# Mutating an antibody Fv against an archaeal peroxiredoxin

The target is a protein from Candidatus Thermoplasmatota annotated as a peroxiredoxin, and the sequence used may be a single domain of it. The site is a largely helical surface, bordered by loops, where hydrophobic side chains lie among charged ones.

Target sequence: MPEDPIPEDIRKEYEKTMQRAITKKIGTMTIIVMEDTYDKALMAFNLGVAGVEMGMNVSLFFTSRGVNILKKSYKPRRAHWGEAPIAWKESSIKHRGGIVLAELMYQARDMGAHFYACYTSMLSMGVKESMLLDNIKVIRMAEFLGLMLESEIQLVIS

Starting antibody Fv: VH: QVQLVQSGAEVKKPGASVKVSCKASGYTSEWDVIHWVRQAPGQGLEWMGWIFPDFDAPNYAQKVQGRVTMTADTSTSTAYMDLRSLRSDDTAVYYCARIFQKDHESVWGQGTTVTVSS VL: DIVMTQTPLSLSVTPGQPASISCKSSQSLLLPSGKNLLYWYLQKPGQPPQLLIYEASNRASGVPDRFSGSGSGTDFTLKISRVEAEDVGIYYCMQLRNLKLTFGQGTKVEIK

Predicted structure:
């Protein structure tokens, strides 16, 4: 096994710092998700999973087109497709992409991420609460801004 | 309280198919996954896959890939596991399970015995 | 793929004596948060598995305090301080690190 080239006193101090970060519940991550394409949903859920694995309190707010990600009927669209035989390629990609996103959504939720839908976006898009996945809280932007004010990491996926 | 109730025992011949059902009573989240695990006589537990009912999004263990279909009917709170091209080594007790990390719960069905014999 | 290895595979214990079961994973089950995604189950004869220990060291609801779990990363241990007749069955460790339920081979515990 390779030896650690770092002096012992510095290595011990680094390890103490990392242990405090690992065992301490610190930090809130807030993510605004504004688009419903596959690549944007994938990024949102990958960041969410990373945050909960770090022990952060993670909150995702789905607004604008992003609300569509939280619908039971959601089928991700590709931002960059358009040149394949439409019926075969689009159907295959949408189905496989949905499976990958479902796995990440489950993982994030199972580990404690909070999912919020934007009330105003739901109204303007005709999305009813019954169309959403279970355990999705419907809130207004102002309420989510309150969470962002207390967060250490604030991200916008647009 | 969530309870998982499975369909009854099945006896099948090699080459046939079997469909096991798993009905959730008290089930409150449509996007929780349902796992399928089997146990051959005298053997350990073998994970077969899971399905995310709200998305109809299954994930299968490689050993059974191509022979299994997992589905769900959210209107009846029932998950299904369909195993095709049965072989004698598919003889096992089949369990459905809801395992949920954040509330530290593990709920298993009673098991469904599937016997494959000629 | 994560491989879970249990030792011993069979254990015959005099009533009232301690028992110890080892579980080793091929990859670390430790999250950056400090949680270990390692679980212990008991399957009594004719019954489905039931949860004993979650996240390596926490007893599930209703589990007697004679059961304890320890370990971190890749090496985990389940201990029974005094084995009773009702503890007979097969003990499994299971990992949840990668969404694929992976079980150890099982340890059959019997009373001699």
């Amino acid at each position: 096994m390779p030896e650690d080239p770092i002096p012992e006193d510095i290595r011990k101090e680094y390890e103490k710092t990392m242990q405090r970060a690992i065992t301490k519940k610190i930090g809130t991550m807030t993510i605004i998700v504004m688009e419903d394409t596959y690549d944007k949903a994938l990024m949102a859920f990958n960041l969410g999973v990373a945050g909960v694995e770090m022990g952060m309190n993670v909150s995702l707010f789905f607004t604008s087109r992003g609300v569509n990600i939280l619908k039971k009927s959601y089928k991700p669209r590709r931002a960059h497709w358009g040149e394949a035989p439409i019926a075969w390629k689009e159907s295959s990609i949408k189905h496989r992409g949905g499976i990958v996103l479902a796995e990440l959504m489950y993982q994030a939720r199972d580990m404690g991420a909070h999912f919020y839908a934007c009330y105003t976006s739901m109204l303007s898009m005709g999305v009813k609460e019954s169309m959403l996945l279970d355990n999705i809280k419907v809130i207004r932007m102002a309420e989510f801004l309150g969470l962002m004010l207390e967060s250490e990491i604030q991200l916008v996926i647009s | 309280q969530v309870q998982l109730v499975q369909s009854g025992a099945e006896v099948k011949k090699p080459g046939a198919s079997v469909k096991v059902s798993c009905k959730a009573s008290g089930y409150t989240s449509e996007w929780d996954v349902i796992h399928w695990v089997r146990q051959a006589p005298g053997q350990g537990l073998e994970w077969m896959g899971w399905i995310f009912p709200d998305f109809d999004a299954p994930n299968y263990a490689q050993k059974v890939q191509g022979r299994v279909t997992m589905t769900a009917d959210t209107s009846t709170s029932t998950a299904y596991m369909d195993l095709r091209s049965l072989r004698s080594d598919d003889t096992a007790v089949y369990y459905c399970a809801r395992i949920f990390q954040k509330d530290h719960e593990s709920v298993w069905g009673q098991g469904t015995t599937v016997t494959v014999s000629s | 793929d994560i491989v879970m290895t249990q030792t011993p595979l069979s254990l015959s214990v005099t009533p009232g004596q301690p028992a110890s079961i080892s579980c080793k994973s091929s990859q670390s089950l430790l999250l950056p948060s400090g949680k270990n995604l390692l679980y212990w189950y008991l399957q009594k004869p004719g019954q489905p598995p039931q949860l004993l220990i979650y996240e390596a060291s926490n007893r599930a609801s209703g589990v007697p305090d004679r059961f304890s779990g320890s370990g971190s990363g890749t090496d985990f241990t389940l201990k029974i301080s005094r084995v009773e007749a009702e503890d007979v069955g097969i003990y499994y460790c299971m990992q949840l690190r990668n969404l694929k339920l992976t079980f150890g081979q099982g340890t059959k515990v019997e009373i001699k």

All structures and binding outcomes here come from computation, and none from experiment. Binder residues carry the prefix H: for the heavy chain or L: for the light chain, while target residues have no prefix. Numbering runs sequentially along each chain and follows no antibody scheme.

In the starting model, H:Trp31 of CDR-H1 rests against Met105 and Arg109, while H:Phe52 and H:Phe55 of CDR-H2 cover Ala102. CDR-H3 forms hydrogen bonds with Tyr106 and Asp110. The light chain gathers around Glu53, which makes a salt bridge with L:Arg97. Each variant is built on, and compared with, the current lead, meaning the best design so far.

## 1. H:Ser29 to Asn and H:Lys102 to Asn

With H:Ser29 to Asn and H:Lys102 to Asn, predicted binding is much weaker. In the current lead, the CDR-H1 serine only brushes Arg109, Asp134 and Asn135, and the CDR-H3 lysine sits near the like charge of Arg109. Removing that repulsion might seem helpful, but the variant cannot be placed reliably on the target, so contacts do not explain the loss.

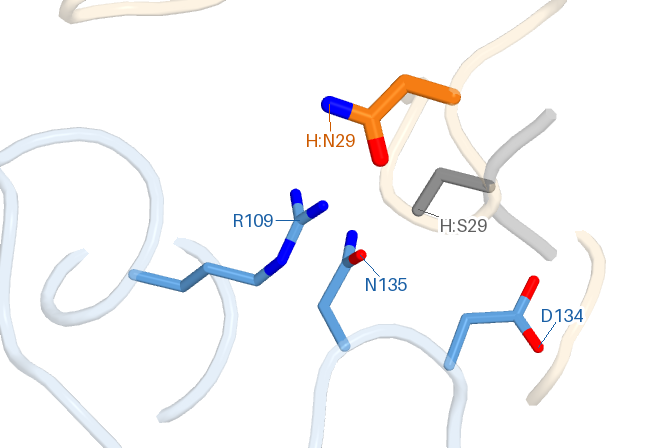
H:Ser29 to Asn, overlaid on the current lead's pose, with the old side chain gray, the new one orange and target residues Arg109, Asp134 and Asn135 blue. The close-ups each come from a single predicted structure, whose polar contacts are dashed; the text counts only contacts that most of the models share.

## 2. H:Trp50 to Asn and H:Lys102 to Val

The variant combining H:Trp50 to Asn with H:Lys102 to Val is expected to be a much weaker binder. The CDR-H2 tryptophan lies against Glu103, offering a broad surface that asparagine cannot match, and valine takes both length and charge from CDR-H3. Either change could be responsible, and the modelled complex is too uncertain to separate them.

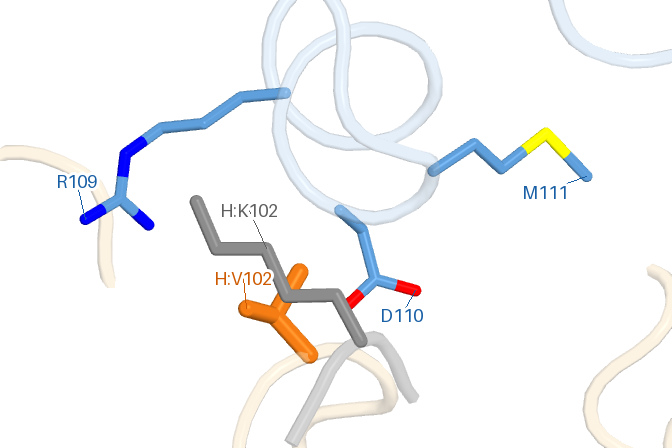
H:Lys102 to Val beside target residues Arg109, Asp110 and Met111.

## 3. H:Thr28 to Asp and L:Ser33 to His

The predicted effect of H:Thr28 to Asp with L:Ser33 to His is strongly negative. The threonine grazes Asp134, and the CDR-L1 serine shares a main-chain hydrogen bond with Glu53. No dependable pose emerges, but the new aspartate may repel Asp134, and the histidine ring may crowd the close approach of the two backbones.

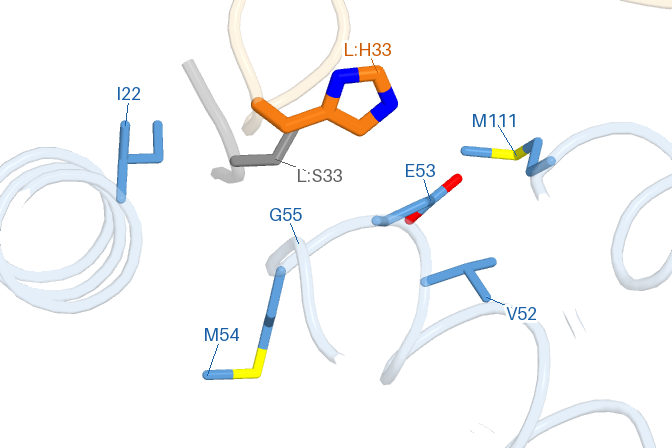
L:Ser33 to His, with target residues Ile22, Glu53, Met54 and Gly55.

## 4. H:Pro58 to Asp and H:Lys102 to Gln

Predicted binding is far weaker after H:Pro58 to Asp and H:Lys102 to Gln. The CDR-H2 proline has no consistent partner on the target, and the variant's own contacts are unresolved. Asparagine, valine and glutamine at H:102 all accompany large losses, which suggests that a positive charge is useful there despite nearby Arg109. Each comes with a second mutation, however.

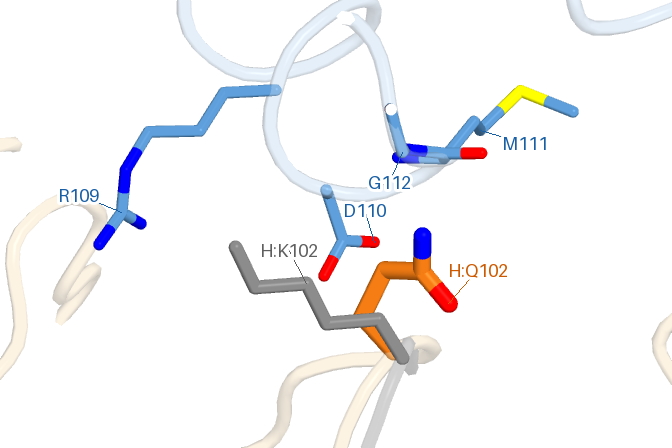
H:Lys102 to Gln, overlaid on the current lead's pose near target residues Arg109, Asp110 and Met111.

## 5. H:Thr28 to Ile and L:Leu31 to Ile

Together, H:Thr28 to Ile and L:Leu31 to Ile have a negative predicted effect. The threonine is peripheral, whereas the CDR-L1 leucine nestles against Glu53 and Met111. Isoleucine has the same volume as leucine but branches closer to the backbone, which might spoil that fit. Without a trustworthy pose, this remains an inference.

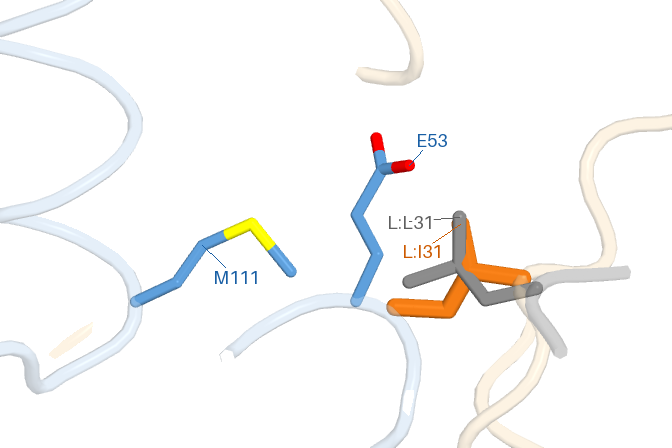
L:Leu31 to Ile next to target residues Glu53 and Met111.

## 6. H:Phe100 to Gln and L:Pro32 to Ser

H:Phe100 to Gln and L:Pro32 to Ser give a variant that is expected to be a far weaker binder. The CDR-H3 phenylalanine only skims Arg109 and Asp110, while the proline presses against Glu53 and Met54. Serine could loosen CDR-L1, or losing the aromatic ring could unsettle CDR-H3, but the variant's placement is too doubtful to tell.

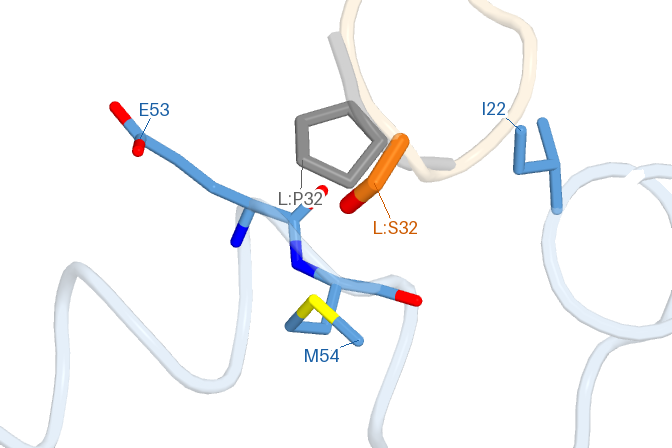
L:Pro32 to Ser, overlaid on the current lead's pose with target residues Ile22, Glu53 and Met54.

## 7. H:Asp32 to Gln and H:Asn59 to Tyr

For H:Asp32 to Gln with H:Asn59 to Tyr, predicted binding is much weaker. The aspartate forms a salt bridge with Arg109, and the asparagine a hydrogen bond with Glu103. Neutral glutamine cannot preserve the ion pair, and tyrosine holds its polar group much farther out than asparagine does. Both are plausible costs, though no reliable complex is available to confirm them.

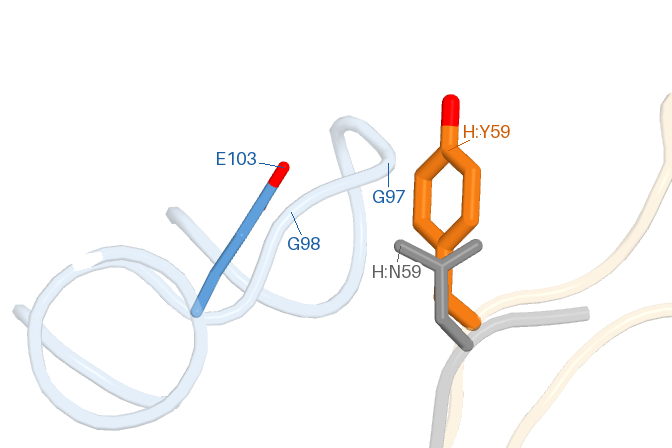
H:Asn59 to Tyr near target residues Gly97, Gly98 and Glu103.

## 8. L:Ser33 to Asn and L:Gly34 to Pro

The neighbouring mutations L:Ser33 to Asn and L:Gly34 to Pro have a negative predicted effect. The glycine scarcely reaches Ile22, but it directly follows the serine that bonds to the Glu53 backbone. Proline forbids many conformations open to glycine and may reshape the turn, while asparagine adds bulk. The new contacts are uncertain, and the starting design remains the current lead.

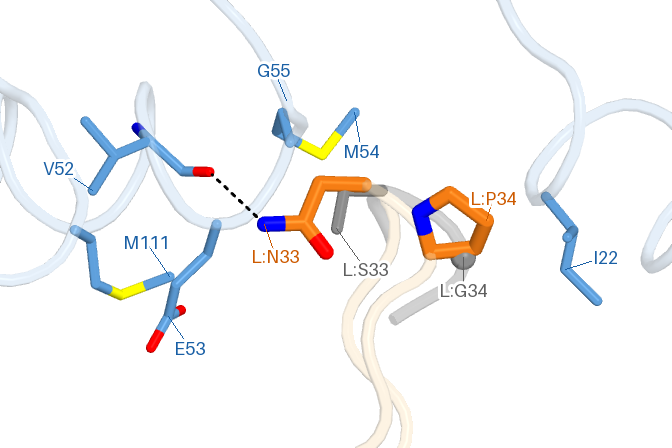
L:Ser33 to Asn and L:Gly34 to Pro, with target residues Ile22, Glu53 and Met54.

## 9. H:Phe55 to Trp

With H:Phe55 to Trp, the Fv is expected to be a stronger binder. The CDR-H2 phenylalanine touches Ala102, Met105 and Leu133. Tryptophan keeps these partners, extends to Lys72, Tyr74 and Leu101, and forms a hydrogen bond with the Lys71 backbone. Nearby, H:Trp50 and H:Asn59 gain contact with Ile99, and H:Phe52 exchanges Tyr106 for Met105.

The larger ring probably fills this mostly hydrophobic patch more completely, and it brings an NH donor that phenylalanine lacks. This variant becomes the current lead.

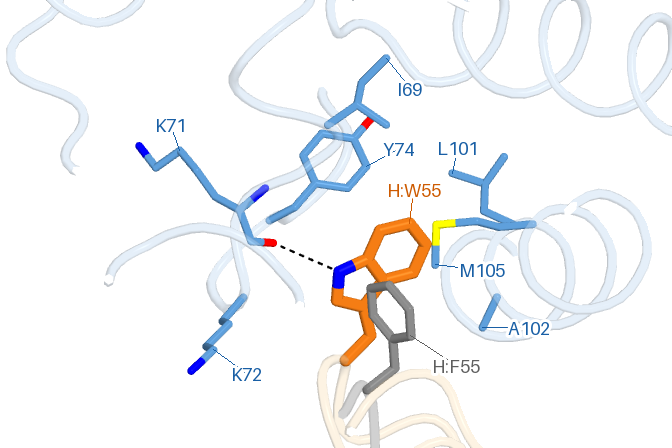
H:Phe55 to Trp among target residues Lys71, Lys72, Tyr74, Leu101, Ala102 and Met105.

## 10. H:Pro58 to Ala

The predicted effect of H:Pro58 to Ala is positive. Both residues make only glancing contact with Ile99. Elsewhere, H:Asp54 comes against Lys72, while H:Trp31 loses its packing with Phe115 and H:Gln101 with Asp110. These changes do not readily explain the gain, although releasing the proline's constraint may let CDR-H2 settle differently. The alanine is carried forward.

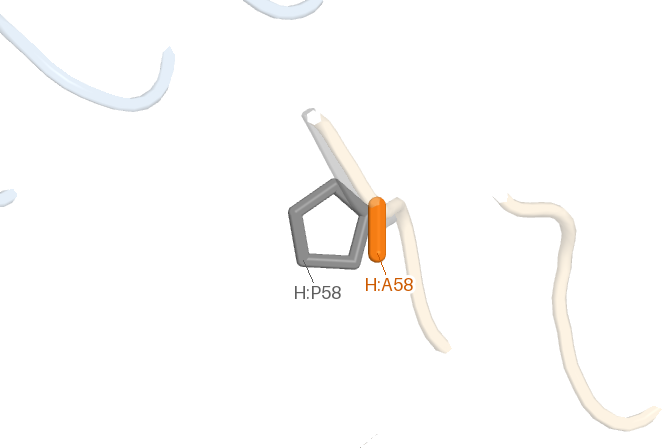
H:Pro58 to Ala, with no target residue near enough to be drawn.

## 11. H:Ala58 to Tyr

H:Ala58 to Tyr makes predicted binding weaker. Where alanine hardly meets the target, tyrosine reaches His95, and H:Gln101 regains its packing against Asp110. Added contact is therefore no guarantee of improvement. This position may matter mainly for loop shape, which a small neutral residue could serve better, and the current lead keeps alanine.

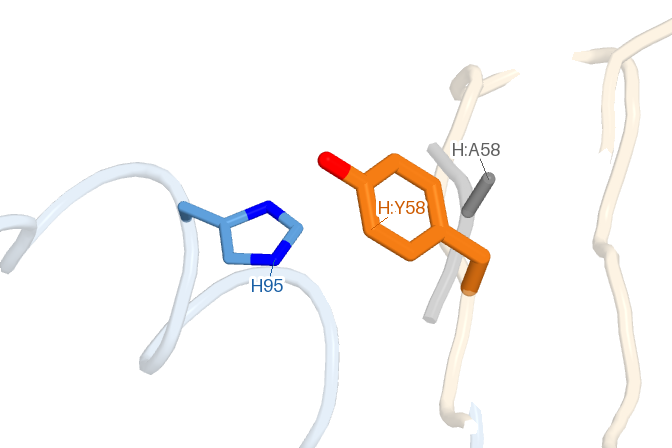
H:Ala58 to Tyr beside target residue His95.

## 12. L:Ser33 to Phe

The variant carrying L:Ser33 to Phe is expected to be a much weaker binder. In the current lead, serine touches Met54 and makes its main-chain hydrogen bond with Glu53. Phenylalanine retains the Met54 contact but loses the bond, and extra contact between H:Gln101 and Asp110 does not compensate. This single mutation isolates the position's sensitivity, probably because a bulky ring holds the backbones apart.

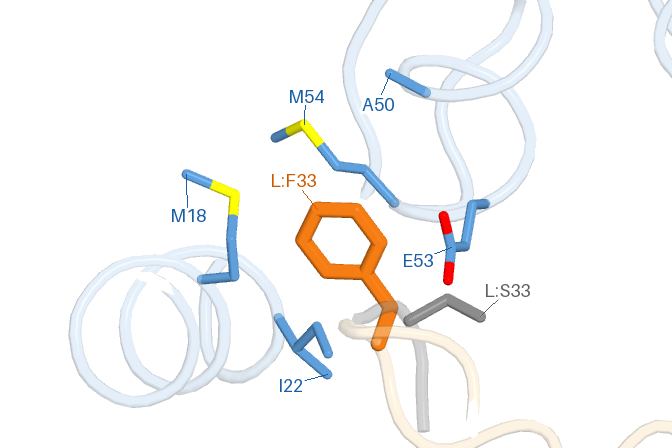
L:Ser33 to Phe, with the earlier binder overlaid on the new pose near target residues Met18, Ile22, Glu53 and Met54.

## 13. H:Ala57 to Tyr and L:Leu31 to Phe

Pairing H:Ala57 to Tyr with L:Leu31 to Phe has a strongly negative predicted effect. The alanine just reaches Ala102, whereas tyrosine lies against Val100 and Ala102 and forms a hydrogen bond with Lys94. Phenylalanine keeps the leucine's contact with Glu53 and adds Met111.

Although H:Asn59 gains a hydrogen bond to Glu103, both it and H:Trp50 lose Ile99, and H:Phe52 loses Ala102. The new rings may make their contacts by displacing better ones, though neither can be blamed alone.

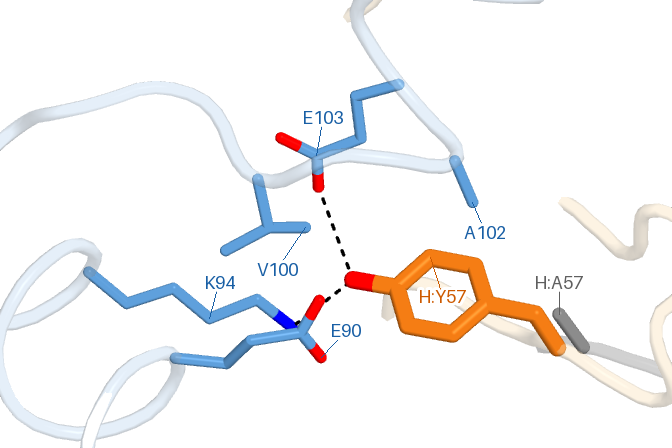
H:Ala57 to Tyr among target residues Lys94, Val100, Ala102 and Glu103.

## 14. H:Glu30 to Asp and H:Phe100 to Arg

Predicted binding is stronger with H:Glu30 to Asp and H:Phe100 to Arg. The glutamate, paired with Lys72 in the starting model, only brushes Asn135 in the current lead, and aspartate lightly touches Asp134 and Asn135. At H:100, both side chains merely skim Tyr106 and Asp110.

Elsewhere, H:Trp55 reaches Pro76 and H:Gln101 settles against Asp110, while H:Phe52 loses Ala102 and H:Asp54 loses Lys72. These shifts offer no clear explanation and single out neither mutation. Both pass into the current lead.

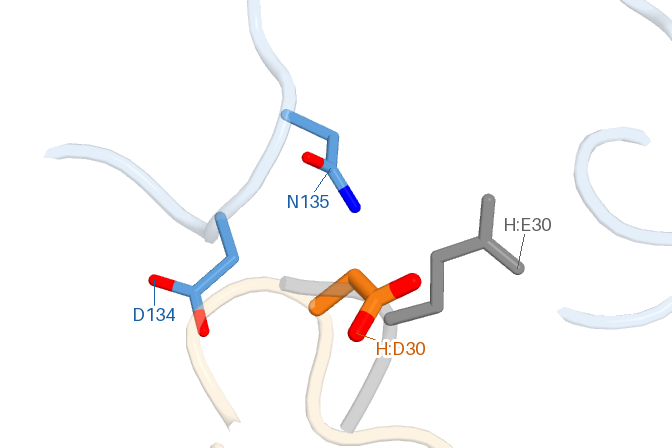
H:Glu30 to Asp near target residues Asp134 and Asn135.

## 15. H:Trp50 to Asn and L:Ser33 to Ile

After H:Trp50 to Asn and L:Ser33 to Ile, the Fv is expected to be a far weaker binder. Tryptophan spans Ile99 and Glu103, but asparagine finds no lasting partner. Isoleucine keeps the main-chain bond with Glu53, yet lacks the hydroxyl for serine's additional bond to that backbone, and it touches Gly55 in place of Met54.

H:Phe52 also shifts its contacts, and H:Trp55 loses Pro76 and its bond to Lys71. Losing H:Trp50 plausibly disturbs the whole aromatic cluster, although the light-chain mutation may contribute too.

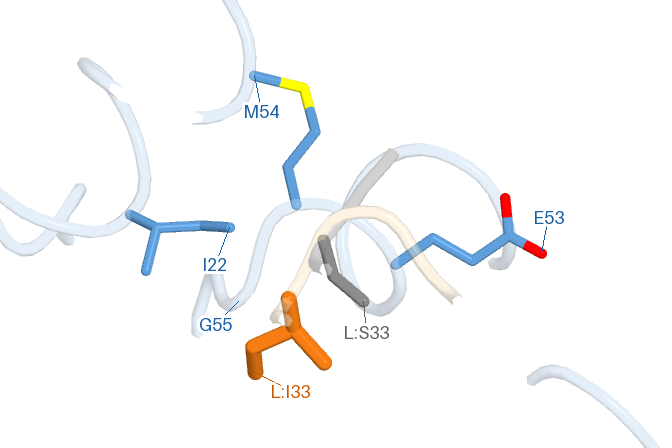
L:Ser33 to Ile, with target residues Ile22, Glu53, Met54 and Gly55.

## 16. H:Asp54 to Ala and H:Lys102 to Arg

H:Asp54 to Ala and H:Lys102 to Arg have a positive predicted effect. The aspartate rests on Leu133 close to the like charge of Asp134, whereas neutral alanine only grazes Lys72 and Leu133. In the current lead, the lysine lies against Asp110 and bonds to it through the backbone. Arginine preserves those interactions and adds a salt bridge, for which its flat guanidinium group is well suited.

H:Tyr27 and H:Asp30 gain hydrogen bonds to Asn135 and Asp134 respectively, although H:Asp30 now approaches the charge of Asp134. H:Trp55 loses Leu133, and H:Asp32 loses Tyr106. Better charge matching at either mutated position could account for the gain, and both mutations are kept.

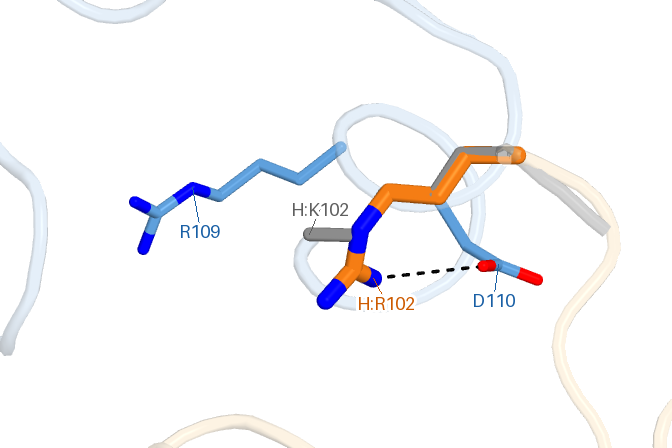
H:Lys102 to Arg beside target residues Arg109 and Asp110.

## 17. H:Asp103 to Tyr and L:Pro32 to Leu

With H:Asp103 to Tyr and L:Pro32 to Leu, predicted binding is essentially unchanged. Neither residue at H:103 engages the target consistently. Leucine keeps the proline's contact with Met54 but not with Glu53, and H:Arg102 loses its salt bridge to Asp110. The contacts do not show why these losses are tolerated, which cautions against giving that bridge too much weight. Neither mutation is adopted.

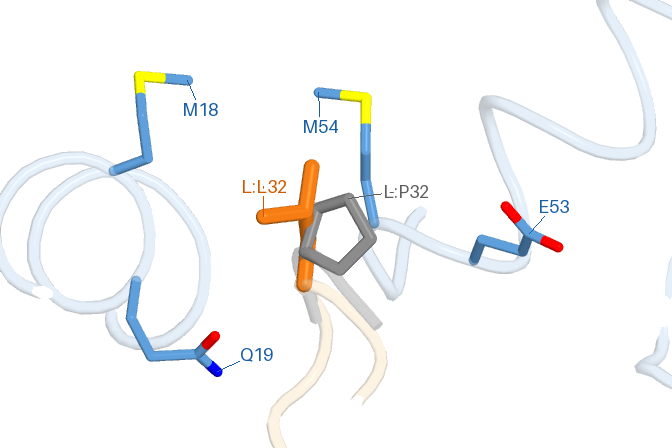
L:Pro32 to Leu near target residues Met18, Gln19, Glu53 and Met54.

## The resulting design

Variant 16 is the best overall and is expected to be a much stronger binder than the starting Fv. It carries H:Glu30 to Asp, H:Asp54 to Ala, H:Phe55 to Trp, H:Pro58 to Ala, H:Phe100 to Arg and H:Lys102 to Arg, with the light chain unchanged.

Final sequence: VH: QVQLVQSGAEVKKPGASVKVSCKASGYTSDWDVIHWVRQAPGQGLEWMGWIFPAWDAANYAQKVQGRVTMTADTSTSTAYMDLRSLRSDDTAVYYCARIRQRDHESVWGQGTTVTVSS VL: DIVMTQTPLSLSVTPGQPASISCKSSQSLLLPSGKNLLYWYLQKPGQPPQLLIYEASNRASGVPDRFSGSGSGTDFTLKISRVEAEDVGIYYCMQLRNLKLTFGQGTKVEIK

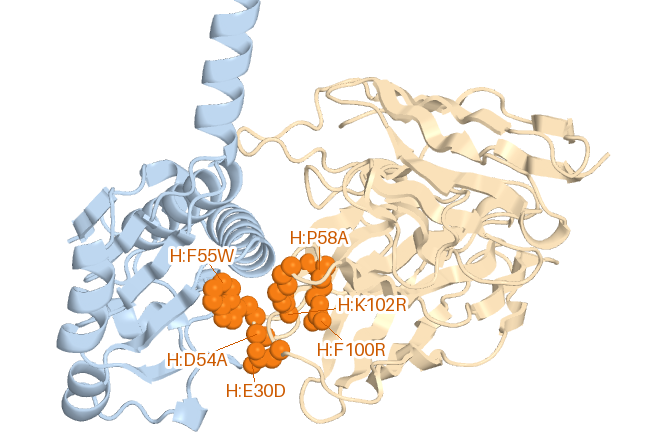
The whole final complex, with the target pale blue, the binder pale orange and side chains that differ from the start as orange spheres.

## What this target wants from a binder

The predictions favor aromatic side chains over the helical surface from Ile99 to Arg109, supplied by H:Trp31, H:Trp50, H:Phe52 and H:Trp55. The clearest evidence is for tryptophan at H:55, which covers Tyr74, Leu101, Ala102 and Met105 in the final model, although its bond to Lys71 does not persist. Beside these rings, alanine is preferred to proline or tyrosine at H:58, and paired mutations suggest keeping H:54 and H:57 small as well.

At the acidic residues, the predictions favor backbone hydrogen bonds supported by positive charge. H:Gln101 and H:Arg102 hold Asp110, while L:Ser33 and L:Arg97 hold Glu53, with L:Leu31 and L:Pro32 packed alongside. L:33 appears to need a small side chain, and a bulky ring there is the best-isolated cause of a large predicted loss.

With less certainty, because the mutations come in pairs, the predictions also argue against shrinking H:Trp50, neutralizing H:102 or leaving an acid at H:54 near Asp134. Added bulk is best avoided wherever its new contacts come at the expense of the central packing or the backbone hydrogen bonds.